# Side-chain choices in a minibinder for Mce-associated membrane protein

A phenylalanine on a strand near the C-terminus of Mce-associated membrane protein marks this binding site, flanked by a proline-bearing tail and a helix rich in alanine and glutamate. All structures and binding outcomes here are computed predictions, untested by experiment.

Target sequence: MVLAVVGTISAFALTANRDDQAATGSGPSPTPSVTATPAPAAPPTVAGEIDADEAQLTIQTALAAPIGTAGTSADLAAVLKDVAVDAYAAEVEAQWQELISQGWSIDGSPTLVSTEVTSLSADAEPPTAEITACVDSSAVTMLDANGDPIGDDSAKTPRALHLFTLIQGTDDIWRISAHGFPNDPTC

Starting binder, 92 residues: MKKKYPSLQFYASSEQIELHKEFFQKLAKEYGVEYDEAKNSMSYEEKYKIVKEVPFEKSGEVLKEFTEEQVEQIKSAYEYVKLRVKVYEAKQ

Each variant makes a substitution in the current lead, the best binder so far, and is compared with it.

## Ser14 to Val

Q: Is Ser14 to Val predicted to weaken binding?

A: No, predicted binding strengthens. In the binder's first helix, serine only grazes target Thr157, Arg159 and Ala160, whereas valine rests against Pro185 and Thr186 of the target's tail. The larger side chain probably fills space that serine leaves open. Binder Glu18 also loses its contact with target Pro185 and its closeness to the like-charged Asp184, and binder Phe10 loses a backbone hydrogen bond to target Ser137. This variant becomes the current lead.

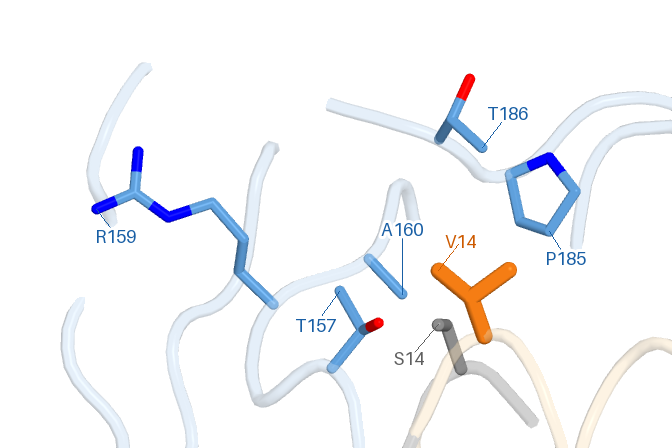
Ser14 to Val, with the old side chain gray, the new one orange, and target Thr157, Arg159, Ala160, Pro185 and Thr186 blue. In every panel, a dashed line is a polar contact in that particular model; some don't hold up in repeat predictions, and the text doesn't count them.

## Tyr11 to Leu

Q: How does predicted affinity respond to Tyr11 to Leu?

A: It holds steady. Leucine keeps this binder loop's contact with target Val140 and adds Met142, suggesting that an aliphatic group suits this nonpolar patch about as well as a ring. The current lead keeps Tyr11.

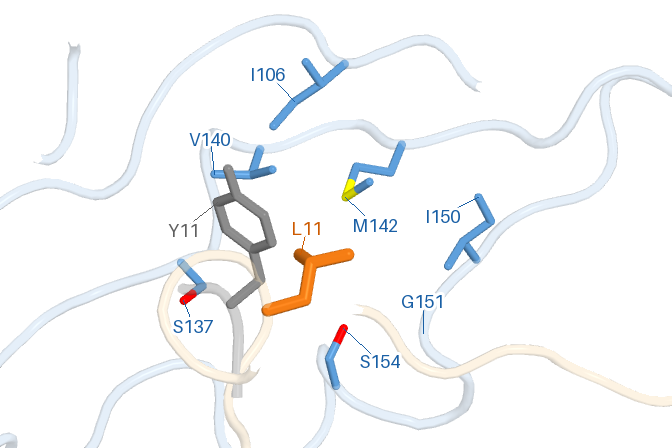
Tyr11 to Leu near target Ile106, Val140 and Met142.

## Phe10 to Leu

Q: Is the modelled effect of Phe10 to Leu on affinity enhancing, neutral or detrimental?

A: Neutral. In the same loop, phenylalanine lies against target Gln95, while leucine meets target Tyr88 and His179. Neighboring contacts rearrange, with binder Leu8 taking up target Gln95, so gains and losses may cancel. Phe10 stays.

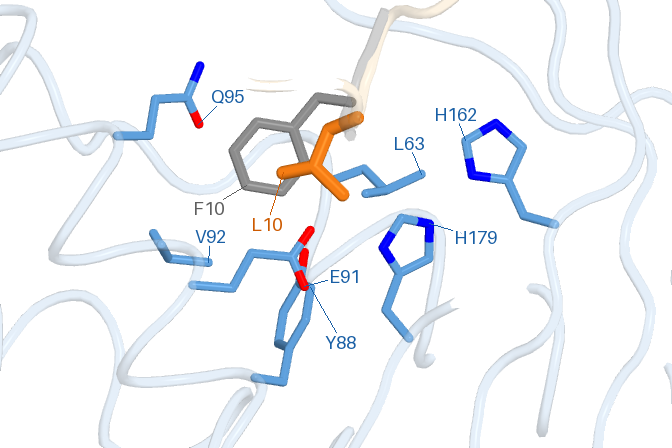
Phe10 to Leu among target Tyr88, Gln95 and His179.

## Ser41 to Thr

Q: Does Ser41 to Thr cost anything in predicted binding?

A: No, predicted binding holds. On the binder's strand, serine hydrogen-bonds to the backbone of target Phe181. Threonine, with its extra methyl group, leans against that residue instead, apparently an even exchange. Ser41 stays.

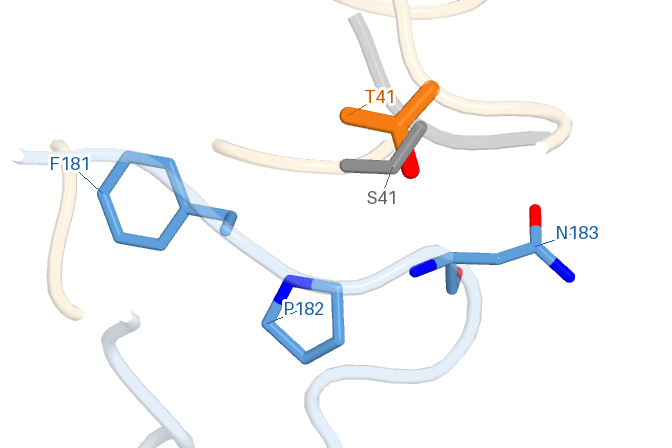
Ser41 to Thr beside target Phe181, Pro182 and Asn183.

## Val14 to Gln

Q: Is Val14 to Gln expected to weaken binding?

A: No, modelled binding looks unaffected. Glutamine trades valine's packing against target Pro185 and Thr186 for contact with Thr157 and hydrogen bonds to Thr186 and the backbones of Thr157 and Arg159. Since a polar residue does as well, reach may matter more here than hydrophobicity. Val14 stays.

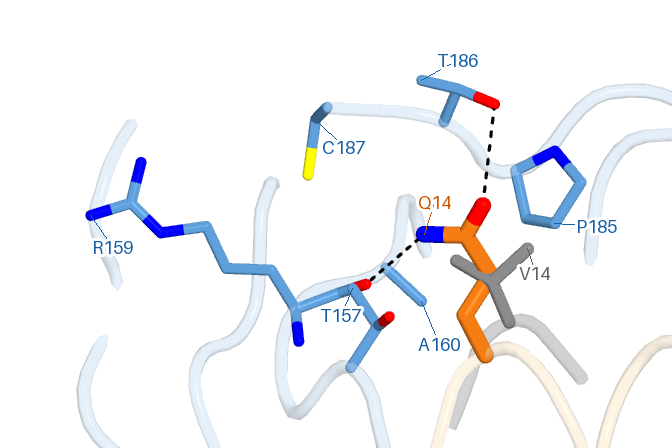
Val14 to Gln with target Thr157, Arg159, Pro185 and Thr186.

## Pro6 to Ala

Q: What happens to predicted affinity with Pro6 to Ala?

A: It falls sharply. Proline, in the binder's early loop, sits against target Met142. The alanine variant cannot be placed reliably on the target, so there are no new contacts to compare. Proline restricts backbone motion and may hold this loop in a shape that fits. The current lead keeps Pro6.

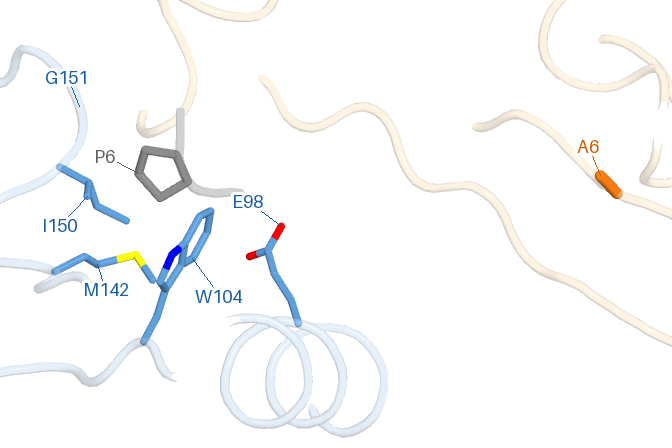
Pro6 to Ala, laid onto the earlier design's pose, near target Trp104, Met142 and Ile150.

## Tyr80 to Val

Q: Is Tyr80 to Val enhancing, neutral or detrimental for computed affinity?

A: Detrimental. From the binder's fourth helix, tyrosine lies across target Ala94 and Gln95 and hydrogen-bonds to the backbone of Glu91. Valine merely brushes target Glu98, and the binder shifts, bringing its Tyr5 against target Asp152. Valine is probably too short to span the gap between the helices. Tyr80 stays.

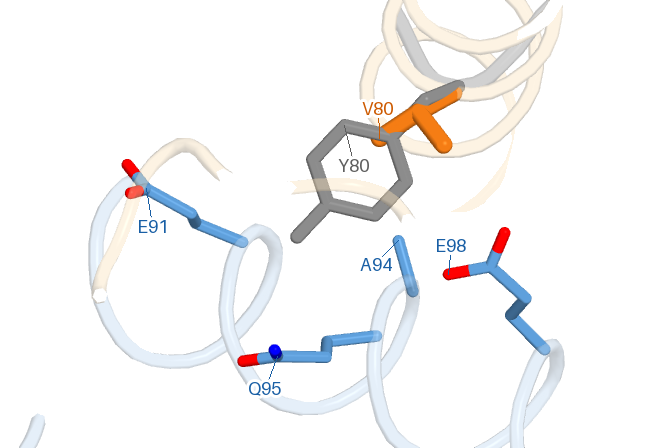
Tyr80 to Val facing target Glu91, Ala94, Gln95 and Glu98.

## Lys3 to Leu

Q: Does Lys3 to Leu sacrifice any predicted binding?

A: No, it stays about level. The binder's loop loses a salt bridge to target Asp152, but leucine meets target Gln102 and Trp104, and its backbone hydrogen-bonds to Gln102. These contacts plausibly offset the lost charge pair. Lys3 stays.

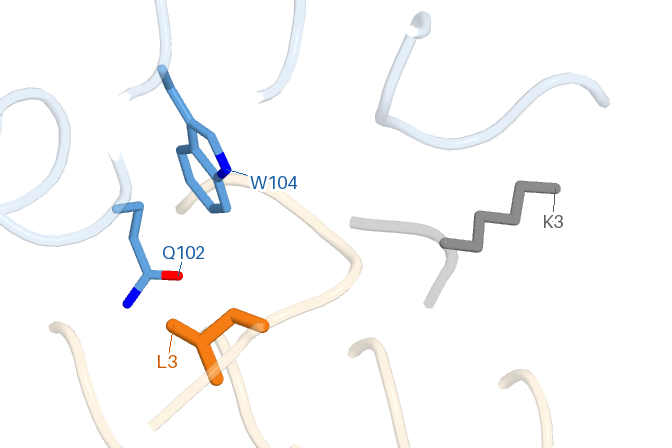
Lys3 to Leu, with the old binder laid onto the new pose, beside target Gln102 and Trp104.

## Arg84 to Ile

Q: Does Arg84 to Ile weaken modelled binding?

A: No, it strengthens it. Arginine, on the binder's fourth helix, touches target Glu91 and forms a salt bridge with it. Isoleucine gives up the bridge but covers target Ala90, Glu91 and Ala94, and this alanine-rich face seems to favor a compact nonpolar partner. Binder Pro6 also gains contact with target Trp104 and Ile150, and binder Ser7 hydrogen-bonds to target Glu98. The current lead now carries Val14 and Ile84.

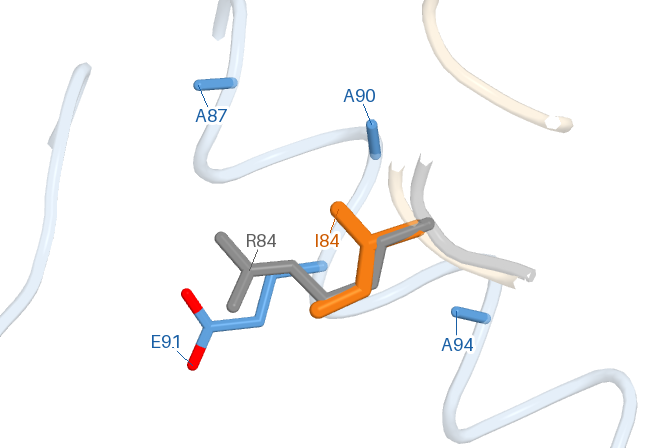
Arg84 to Ile opposite target Ala87, Ala90, Glu91 and Ala94.

## Ser7 to Asn

Q: Where does Ser7 to Asn leave predicted affinity?

A: About where it was. Serine in the binder's loop bonds to target Glu98 through both side chain and backbone. Asparagine uses its backbone to hydrogen-bond with target Gln95 and Glu98, so the serine hydroxyl appears replaceable. Ser7 stays.

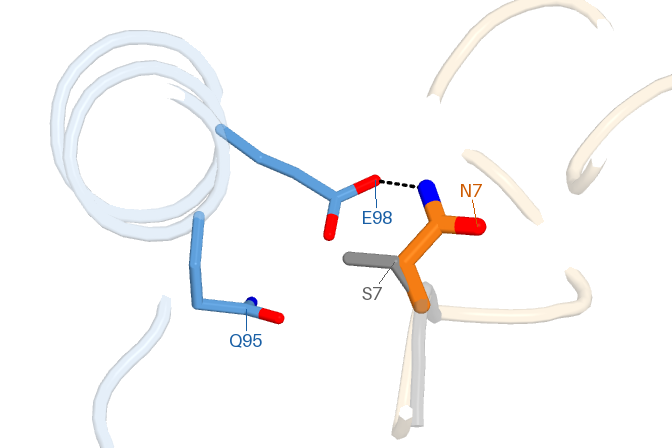
Ser7 to Asn next to target Gln95 and Glu98.

## Tyr11 to Phe

Q: Is the predicted effect of Tyr11 to Phe enhancing, neutral or detrimental?

A: Neutral. Without its hydroxyl, the ring still touches target Ile106 and Val140, though contact with Met142 and a backbone hydrogen bond to Ser137 disappear. Like the leucine variant, this suggests that nonpolar bulk is enough here. Tyr11 stays.

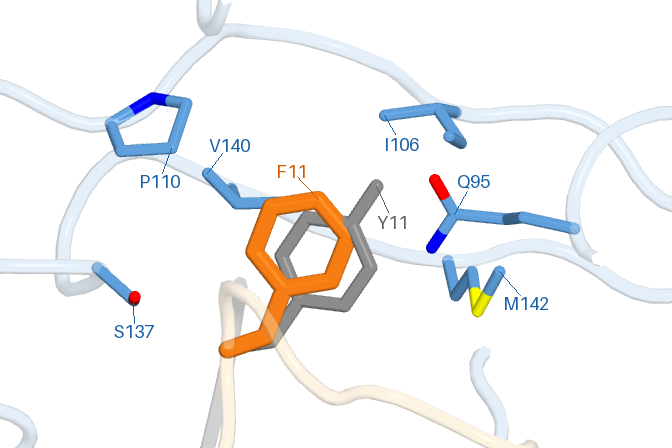
Tyr11 to Phe among target Ile106, Ser137, Val140 and Met142.

## Tyr44 to Phe

Q: Is there a predicted binding cost to Tyr44 to Phe?

A: No, computed binding holds. On the binder's second helix, the ring exchanges contact with target Glu91 for Ala87. Binder Lys4, Phe10 and Tyr11 lose some packing, and the contacts do not explain why this carries no clear penalty. Tyr44 stays.

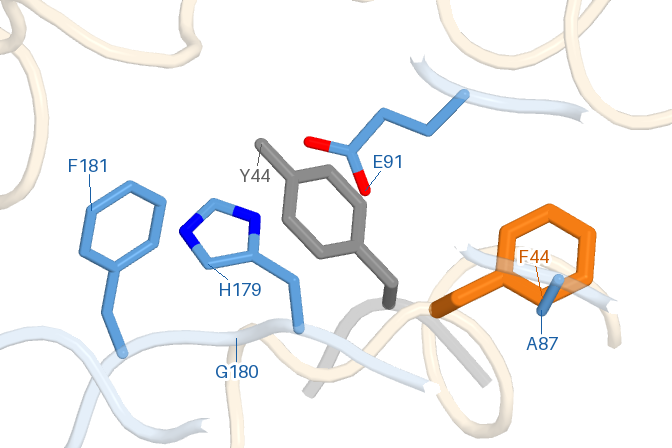
Tyr44 to Phe near target Ala87, Glu91, His179 and Phe181.

## Lys21 to Asn

Q: Is Lys21 to Asn predicted to loosen binding?

A: No, predicted binding tightens. Lysine, on the binder's first helix, hydrogen-bonds to the side chain and backbone of target Asn183. Asparagine keeps the side-chain link and bonds to the backbones of target Phe181 and Pro182. Its short amide, both donor and acceptor, may match this backbone better. Changes elsewhere could contribute, as binder Leu8 meets target Phe181 and binder Phe10 trades target Tyr88 for Ile67 and Ile106. Asn21 joins Val14 and Ile84 in the current lead.

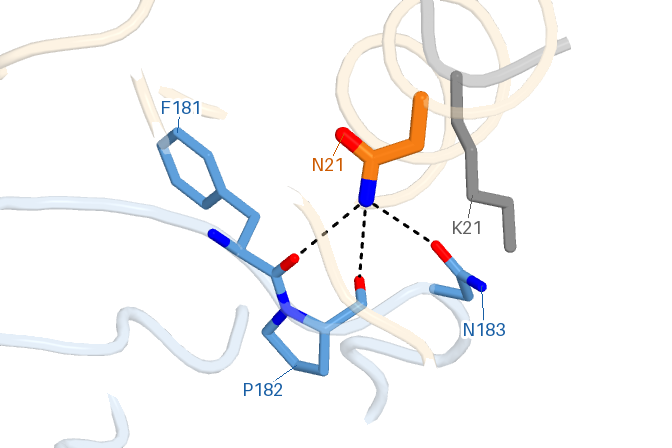
Lys21 to Asn alongside target Phe181, Pro182 and Asn183.

## Asn40 to Glu

Q: What does Asn40 to Glu do to predicted affinity?

A: Predicted affinity holds steady. With either residue, this binder loop forms a backbone-to-backbone hydrogen bond with target Asn183, which likely explains why the added charge matters little. Asn40 stays.

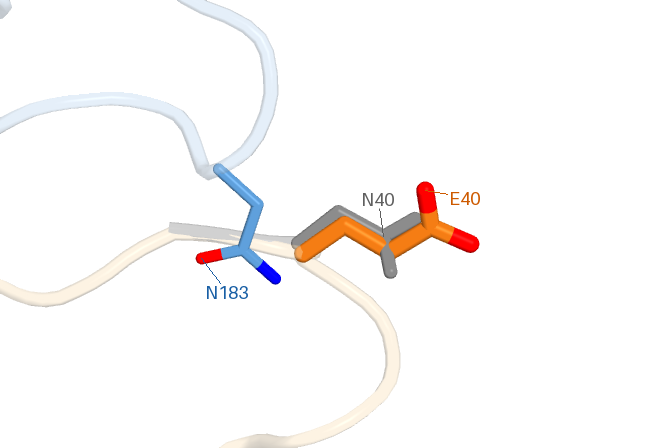
Asn40 to Glu beside target Asn183.

## Met42 to Leu

Q: For modelled affinity, is Met42 to Leu enhancing, neutral or detrimental?

A: Neutral. The binder's strand pairs with target Phe181 through main-chain hydrogen bonding before and after, and either hydrophobic side chain seems able to support that pairing. Met42 stays.

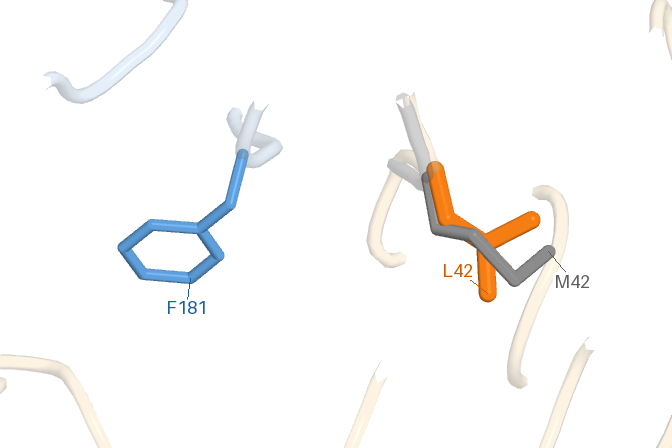
Met42 to Leu next to target Phe181.

## Tyr80 to Phe

Q: Does Tyr80 to Phe cost any expected binding?

A: No, predicted binding holds. The hydrogen bond to the backbone of target Glu91 goes with the hydroxyl, but the ring lies against target Glu91, Ala94 and Gln95. Set beside the valine variant, this points to the ring's size and reach as the useful features. Tyr80 stays.

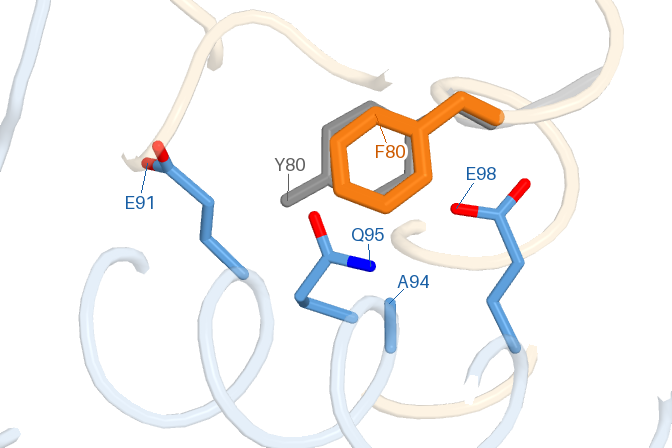
Tyr80 to Phe facing target Glu91, Ala94, Gln95 and Glu98.

## What this target wants

The best design combines Ser14 to Val, Arg84 to Ile and Lys21 to Asn. Its interface is confidently modelled, and its predicted binding is far better than that of the starting binder.

Final sequence: MKKKYPSLQFYASVEQIELHNEFFQKLAKEYGVEYDEAKNSMSYEEKYKIVKEVPFEKSGEVLKEFTEEQVEQIKSAYEYVKLIVKVYEAKQ

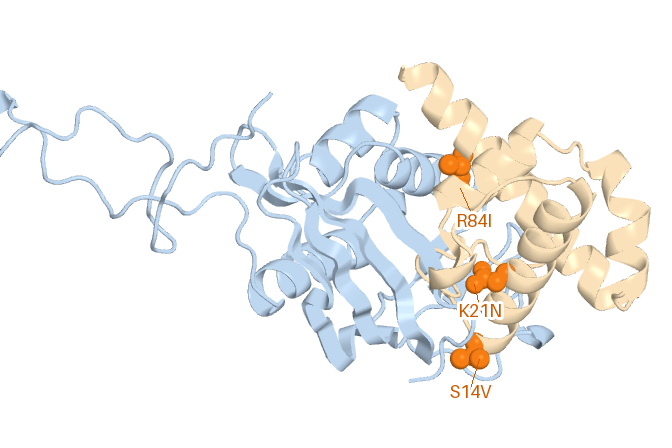
The whole final complex, with the target pale blue, the binder pale orange and the side chains that differ from the start as orange spheres.

Along the target helix from Ala90 to Gln95, the predictions favor broad nonpolar contact: an aromatic ring at binder position 80 and isoleucine over arginine at 84. Around target Phe181 and the tail beyond it, they favor a short amide at binder position 21 and a residue at 14 that reaches target Thr186, whether valine or glutamine. Binder positions 40 and 42 hold this stretch through backbone hydrogen bonds and tolerate the replacements tried.

In the binder's early loop, the predictions favor proline at position 6, against target Met142, and accept either an aromatic residue or leucine at 10 and 11. The choices they disfavor are alanine at 6 above all, valine at 80, serine at 14, and the long, positively charged lysine at 21 and arginine at 84.